# Nanobody variants against a cupin type-2 domain

The target is a cupin type-2 domain-containing protein from Eumetazoa.

Target sequence: MSKEINLQKWDKLNDGVLNDENMAKKLLLMGYHCTKYVFSPGTDFPDHTHNMSKMDAITSGKFLISMYGQQVIMEPGDIVEVPKNTVHNAHVVGSDNVTLFDSYQ

Starting nanobody sequence, numbered sequentially: EVQLLESGGGEVQPGGSLRLSCAASGFTFSSYIMSWYRQAPGKQREWVSTILTGGSTFYAESVKGRFTISRDNAKNTLYLQMSSLRAEDTAVYYCARAGDIYSPEAVWGQGTLVTVKP

In silico complex, binder last:
Amino acid sequence: MSKEINLQKWDKLNDGVLNDENMAKKLLLMGYHCTKYVFSPGTDFPDHTHNMSKMDAITSGKFLISMYGQQVIMEPGDIVEVPKNTVHNAHVVGSDNVTLFDSYQ
Amino acid sequence: EVQLLESGGGEVQPGGSLRLSCAASGFTFSSYIMSWYRQAPGKQREWVSTILTGGSTFYAESVKGRFTISRDNAKNTLYLQMSSLRAEDTAVYYCARAGDIYSPEAVWGQGTLVTVKP
Repeated sequence: MSKEINLQKWDKLNDGVLNDENMAKKLLLMGYHCTKYVFSPGTDFPDHTHNMSKMDAITSGKFLISMYGQQVIMEPGDIVEVPKNTVHNAHVVGSDNVTLFDSYQ
Repeated sequence: EVQLLESGGGEVQPGGSLRLSCAASGFTFSSYIMSWYRQAPGKQREWVSTILTGGSTFYAESVKGRFTISRDNAKNTLYLQMSSLRAEDTAVYYCARAGDIYSPEAVWGQGTLVTVKP
């Protein structure tokens, strides 16, 4: 059984203009309550787990997520599911700050 | 004390090559993600490349295929091999160490100047 990172792209037709307000609204409609953080380039979150499933979503910057031995670079509008008890890490790459919506049910 | 010291910058003709080095000390080099950034006069600092602890590499689109990031953990040194250099590559190049759980902000070197002559 192979697992893959579940990455969702922003869909302007259904989600509207990509901004912080609409990202928070989309996450709430999906059943998630979020906290907004801003991280500068080079910020690192080494391997860790959470005891609840969460959604990581960004509206700016580039956020490198590693999970299941795979890596993806999130771009503005991307949402990644992080299932509970799943080892992952993250790192800000690119030139801009990452605006992260850290969300849970 | 964490220290990052870049070297290898200089003047070069268009199409030329340079190899930058970043000597690291004061931390366990092999345990950290390392990156190169650059800053041209009057512009924001721009991400160039990142290398993970496991050796996976990532590049900005503007340098992909021309620049190669590498690391030598035995020598605590990060490298950037630059080839097919262009005028727009003129910048001060900075070595950066990723943050950690105690201090999530990156640590930056002082930079080394690369000038690609017109």

Every structure and outcome described here is computed rather than measured.

## Ile33 to Phe, Leu52 to Phe

The starting nanobody is the first template, the running best against which variants are compared. Its Ile33 (CDR1) rests against target His91, and its Leu52 (CDR2) against target Leu64 and Gln71. What happens when both become Phe?

Result: The pair is predicted to destabilize the complex. No reliable pose emerges, so crowding by the larger rings is only a possibility.

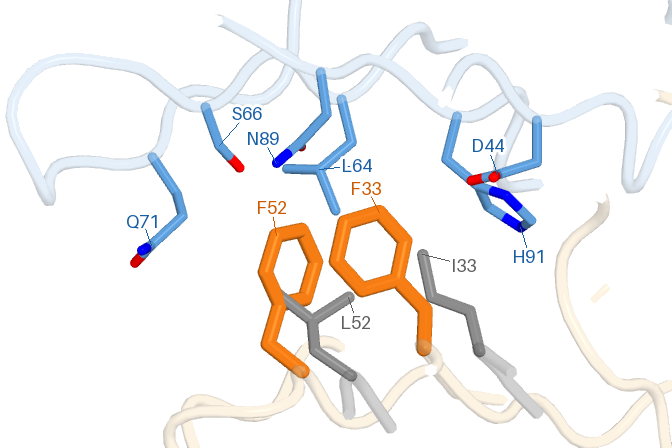
Binder Ile33 to Phe and Leu52 to Phe (old side chains gray, new orange), with target Leu64, Gln71 and His91 in blue. Each close-up shows one of several predicted models, with close polar atoms joined by dashes; only those that persist from model to model count as bonds in the text.

## Ser56 to Gly, Asp100 to Arg

Binder Ser56 (CDR2) grazes target Gln71, and binder Asp100 (CDR3) grazes target Asp44. How do Gly and Arg fare in their places?

Result: This variant is predicted to destabilize the complex. Although Arg could complement the target's acidic Asp44, the pose is uncertain and the loss unexplained.

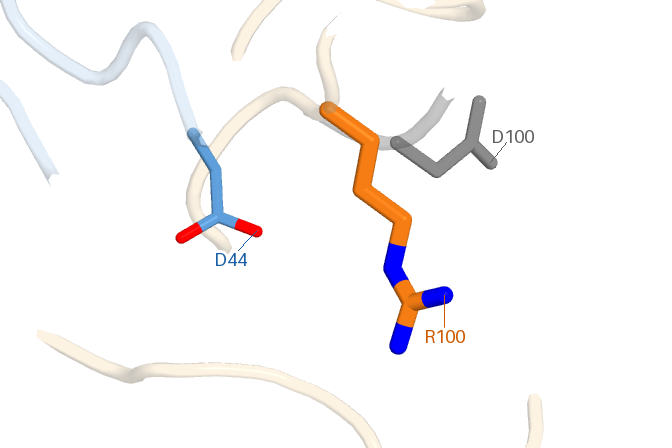
Binder Asp100 to Arg beside target Asp44.

## Leu52 to Tyr, Ile101 to Tyr

Binder Leu52 meets target Leu64 and Gln71, while binder Ile101 (CDR3) lies against target Pro46. What does Tyr at both positions do?

Result: Together they are predicted to destabilize the complex. Smaller side chains may fit better, but there is no dependable pose to check.

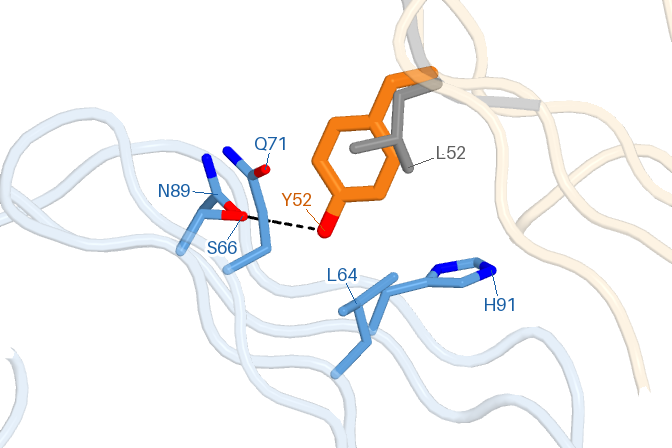
Binder Leu52 to Tyr near target Leu64, Gln71 and His91.

## Phe58 to Tyr, Ile101 to Tyr

Binder Phe58 (CDR2) covers target Leu64, Gln71 and Ile73, and binder Ile101 touches target Pro46. What if both become Tyr?

Result: The prediction is that they destabilize the complex, leaving the pose unresolved. Either new hydroxyl could be costly to bury against nonpolar surface.

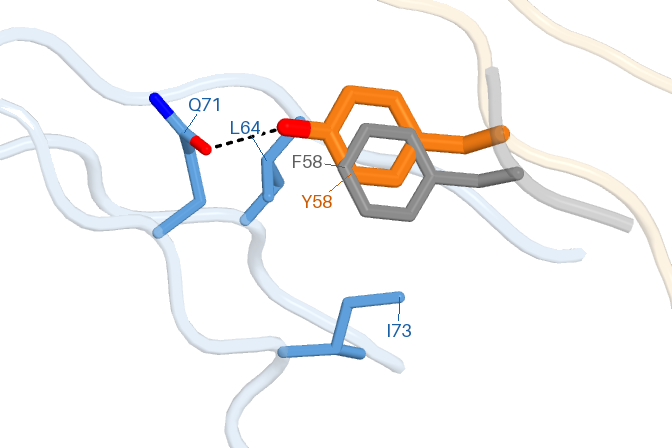
Binder Phe58 to Tyr with target Leu64, Gln71 and Ile73.

## Pro104 to His

Binder Pro104 (CDR3) only brushes target Gly42, Thr43 and Asp44. How does His compare?

Result: His is predicted to stabilize the complex greatly, and it enters the template. It forms two hydrogen bonds to the backbone of target Asp44, one through its own backbone, and packs against target Phe45. Pro lacks a backbone NH and a polar side chain, so His probably pairs better with this target strand.

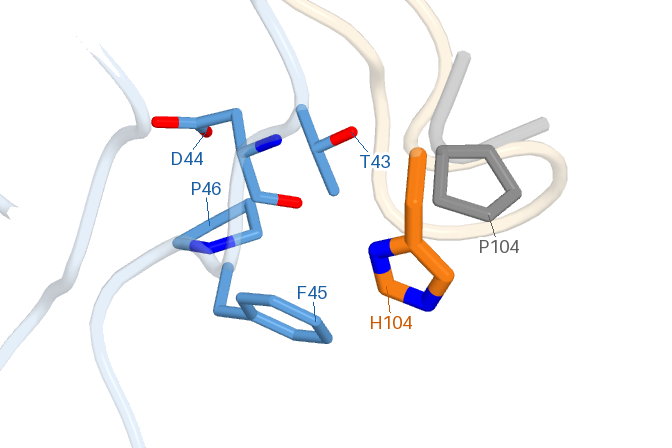
Binder Pro104 to His alongside target Thr43, Asp44, Phe45 and Pro46.

## Ile33 to Tyr, Ile101 to Gly

Binder Ile33 contacts target His91, and binder Ile101 contacts target Pro46. What follows when the first grows to Tyr and the second shrinks to Gly?

Result: These changes are predicted to destabilize the complex severely. No trustworthy pose remains; crowding at binder position 33 or lost packing at 101 could be responsible.

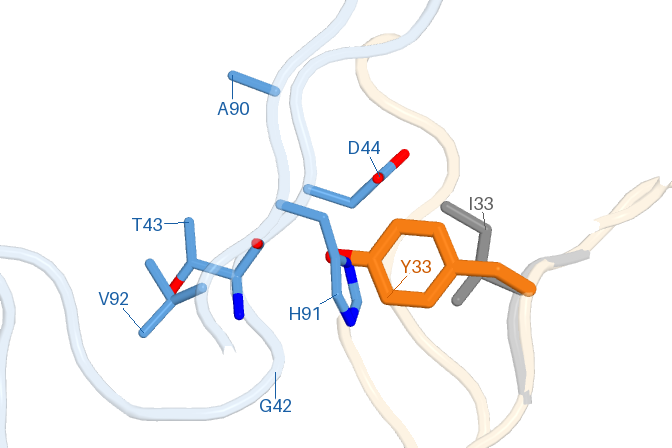
Binder Ile33 to Tyr, laid onto the template's pose, near target Asp44, His91 and Val92.

## Phe58 to Tyr, Gly99 to His

Binder Phe58 sits on target Leu64, Gln71 and Ile73, while binder Gly99 (CDR3) shares a backbone hydrogen bond with target Gly42. What comes of Tyr58 with His99?

Result: The combination is predicted to destabilize the complex strongly, and its contacts are uncertain. Both variants carrying Tyr58 fare poorly, but neither isolates that change.

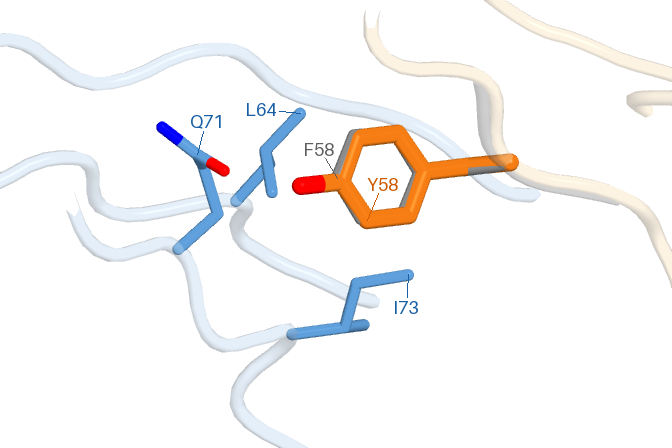
Binder Phe58 to Tyr, overlaid on the template's pose, with target Leu64, Gln71 and Ile73.

## Ser35 to His

Binder Ser35 (CDR1) makes only slight contact with target His91. What does the larger His do here?

Result: On its own, it is predicted to destabilize the complex sharply. The nanobody cannot be placed reliably, perhaps because the ring needs more room than this site offers.

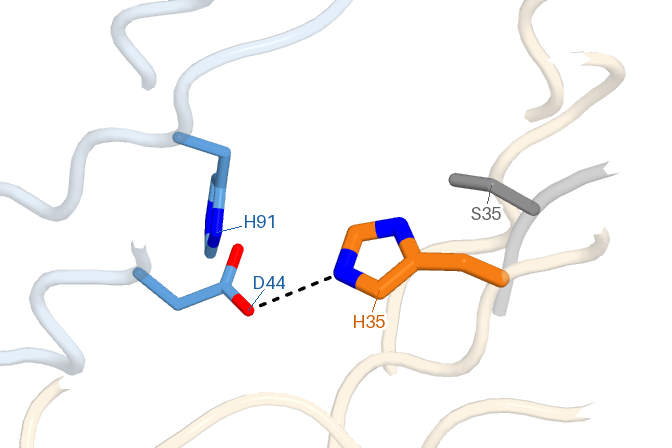
Binder Ser35 to His near target Asp44 and His91.

## His104 to Leu

Binder His104 hydrogen-bonds to the backbone of target Asp44 and leans on target Phe45. How does Leu perform there?

Result: Leu is predicted to destabilize the complex greatly, with no settled pose. Since Leu also has a backbone NH, the advantage of His probably depends on its polar ring.

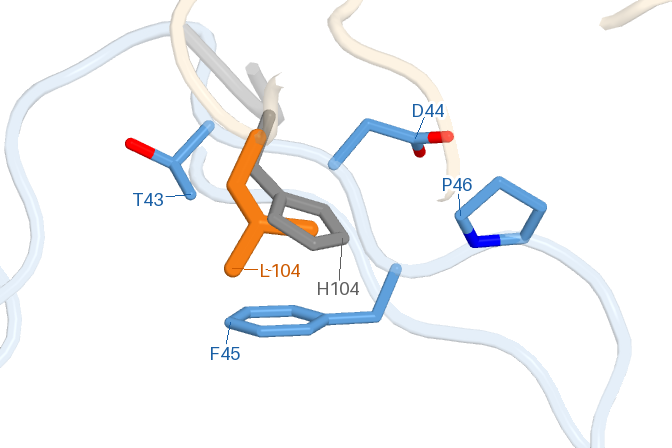
Binder His104 to Leu beside target Asp44 and Phe45.

## Ile33 to Val, Thr53 to Arg

Binder Ile33 presses against target His91, whereas binder Thr53 (CDR2) has no consistent target contact. What is the effect of Val33 with Arg53?

Result: The pair is predicted to stabilize the complex, and both changes join the template. Val33 keeps the contact with target His91, and Arg53 forms a salt bridge with target Asp44, although binder Gln44 loses a hydrogen bond to the backbone of target Ser95. Charge pairing plausibly contributes, but neither change is tested alone.

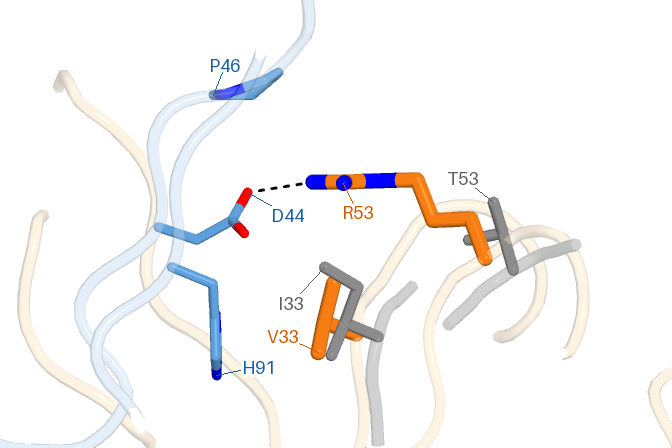
Binder Ile33 to Val and Thr53 to Arg with target Asp44, Pro46 and His91.

## Gly99 to Arg, His104 to Thr

Binder Gly99 bonds backbone to backbone with target Gly42. In this template, binder His104 only skims target Gly42 through Phe45. What if they become Arg and Thr, respectively?

Result: This variant is predicted to destabilize the complex. Arg99 hydrogen-bonds to target Thr43 and pairs its backbone with target Asp44 instead of Gly42. Thr104 makes no lasting contact, and binder Ala98 loses its packing against target Asp44. The loop appears to trade its arrangement for a less favorable one.

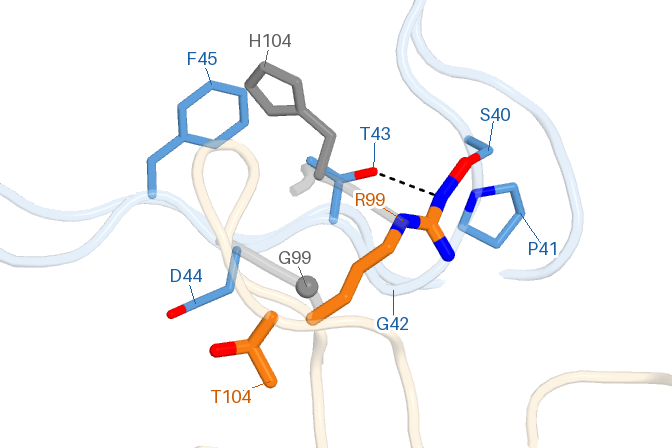
Binder Gly99 to Arg and His104 to Thr along target Gly42, Thr43, Asp44 and Phe45.

## Gly99 to Asn, His104 to Leu

The template still has Gly99 bonded to target Gly42 and His104 lightly touching the same strand. How do Asn99 and Leu104 fare?

Result: They are predicted to destabilize the complex severely, and no clear pose is found. Leu104 is unfavorable alone in an earlier template, so the role of Asn99 remains open.

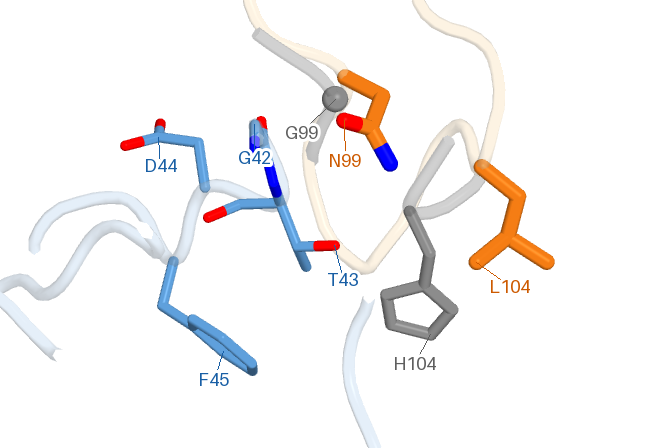
Binder Gly99 to Asn and His104 to Leu near target Gly42, Asp44 and Phe45.

## Arg53 to Asn, Phe58 to Ser

Binder Arg53 forms the salt bridge with target Asp44, and binder Phe58 covers target Leu64, Gln71 and Ile73. What happens with the smaller Asn53 and Ser58?

Result: Together these are predicted to destabilize the complex greatly. The pose is unreliable, but removing both a positive charge and an aromatic ring probably sacrifices useful interactions.

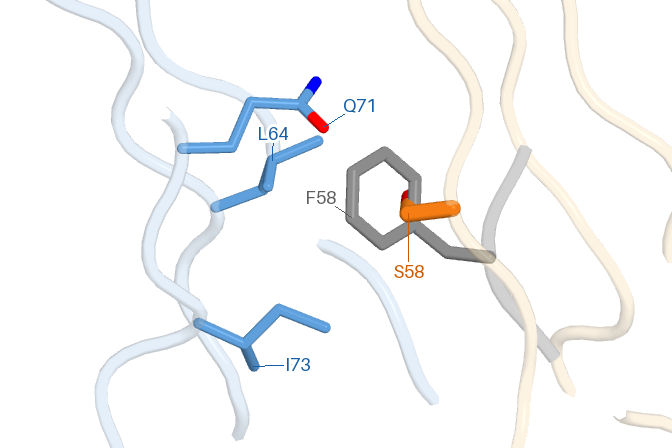
Binder Phe58 to Ser facing target Leu64, Gln71 and Ile73.

## Leu52 to Thr, Ala98 to Gly

Binder Leu52 lies against target Leu64 and Gln71, and binder Ala98 (CDR3) against target Asp44. What comes of trimming them to Thr and Gly?

Result: The two changes are predicted to stabilize the complex strongly, and both carry forward. Thr52 just reaches target Leu64, and Gly98 grazes target Gly42, Asp44 and His91, while binder Ser56 gains a hydrogen bond to target Gln71. Smaller residues may let the loops settle better, though the contacts do not fully explain so large a gain.

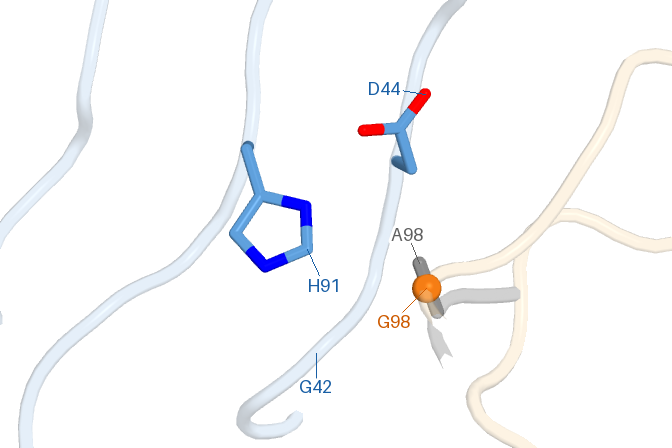
Binder Ala98 to Gly with target Gly42, Asp44 and His91.

## Ser56 to Glu

Binder Ser56 now hydrogen-bonds to target Gln71. How does the longer, negatively charged Glu compare?

Result: Glu is predicted to leave stability about unchanged, so the template keeps Ser. Glu retains the hydrogen bond and adds packing against target Gln71, a gain perhaps offset by the cost of ordering a longer side chain.

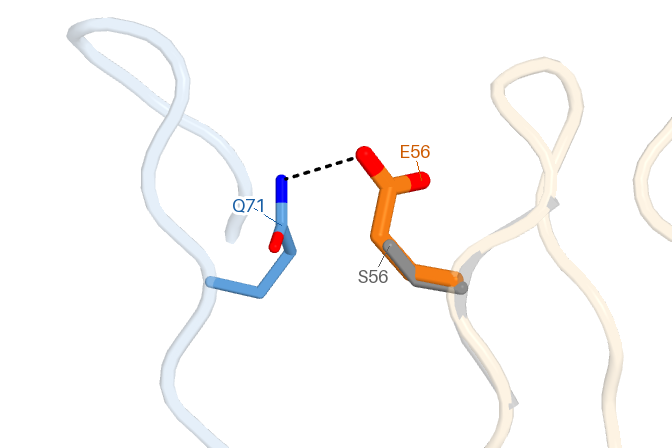
Binder Ser56 to Glu beside target Gln71.

## Arg53 to Lys, Gly98 to Met

Binder Arg53 pairs its charge with target Asp44, and binder Gly98 lightly touches target Gly42, Asp44 and His91. What do Lys53 and Met98 do?

Result: This pair is predicted to destabilize the complex sharply, and no dependable pose emerges. Lys keeps the positive charge, so the bulk of Met is the likelier cause, though neither change is isolated.

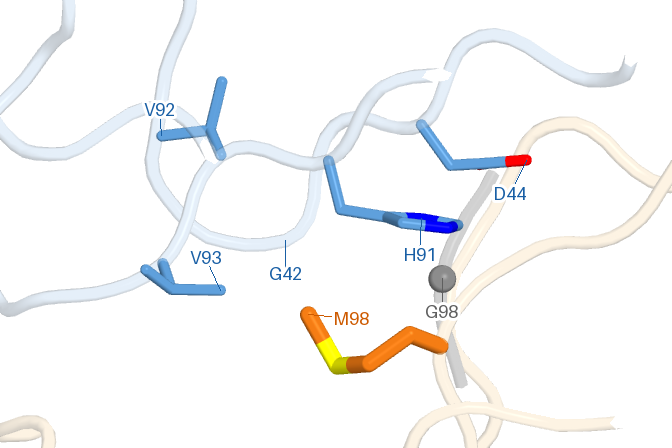
Binder Gly98 to Met near target Gly42, Asp44, His91 and Val93.

## Ser56 to Asn

What if binder Ser56, hydrogen-bonded to target Gln71, becomes the neutral amide Asn?

Result: Predicted stability is essentially the same, and Ser stays. Asn both hydrogen-bonds to and rests against target Gln71, suggesting that several polar side chains serve equally well.

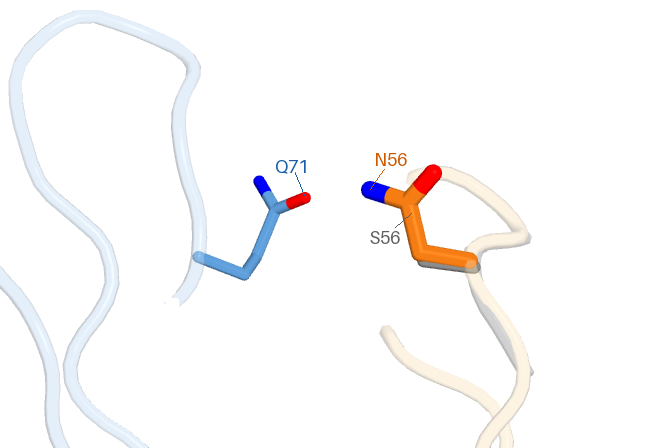
Binder Ser56 to Asn beside target Gln71.

## The overall best design

The best design carries Ile33 to Val, Leu52 to Thr, Thr53 to Arg, Ala98 to Gly and Pro104 to His. Together these changes are predicted to stabilize the complex greatly relative to the start, and the interface is modelled with confidence.

Final sequence: EVQLLESGGGEVQPGGSLRLSCAASGFTFSSYVMSWYRQAPGKQREWVSTITRGGSTFYAESVKGRFTISRDNAKNTLYLQMSSLRAEDTAVYYCARGGDIYSHEAVWGQGTLVTVKP

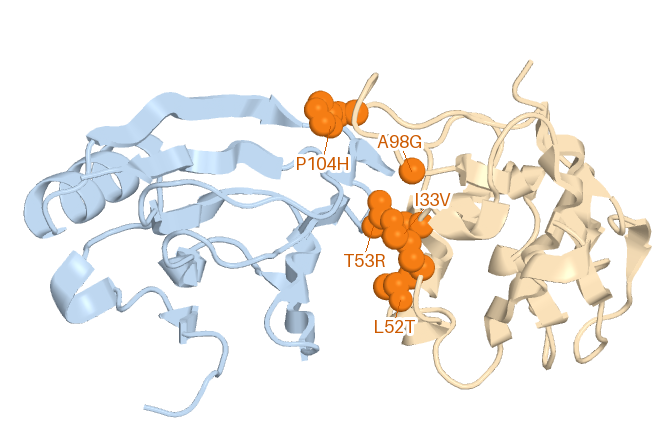
The whole final complex, with the target pale blue, the binder pale orange and the side chains that differ from the start as orange spheres.

## What this target wants from a binder

The predictions favor a binder that engages the target stretch from Gly42 to Pro46. Binder His104 hydrogen-bonds to the backbone of target Asp44 and rests on Phe45, while binder Arg53 offers that same Asp a positive charge. Binder Gly99 and Ala106 meet target Gly42, and binder Ile101 covers target Pro46.

Elsewhere, they favor nonpolar and aromatic packing: binder Phe58 on target Leu64, Gln71 and Ile73, and binder Val33 on target His91. Binder Tyr37, Trp47 and Thr50 contact target Pro41 and the loop from Val93 to Ser95, though no variant tests them. Small residues at binder positions 52 and 98 are favored as a pair, and position 56 accepts Ser, Glu or Asn as a partner for target Gln71.

The clearest things to avoid are His at binder position 35 and Leu at 104, each predicted to destabilize the complex greatly on its own. Variants with aromatic rings at 33 or 52, Met at 98, or replacements for Phe58, Gly99 or Ile101 are also disfavored, but those changes come only in pairs, so their individual costs remain uncertain.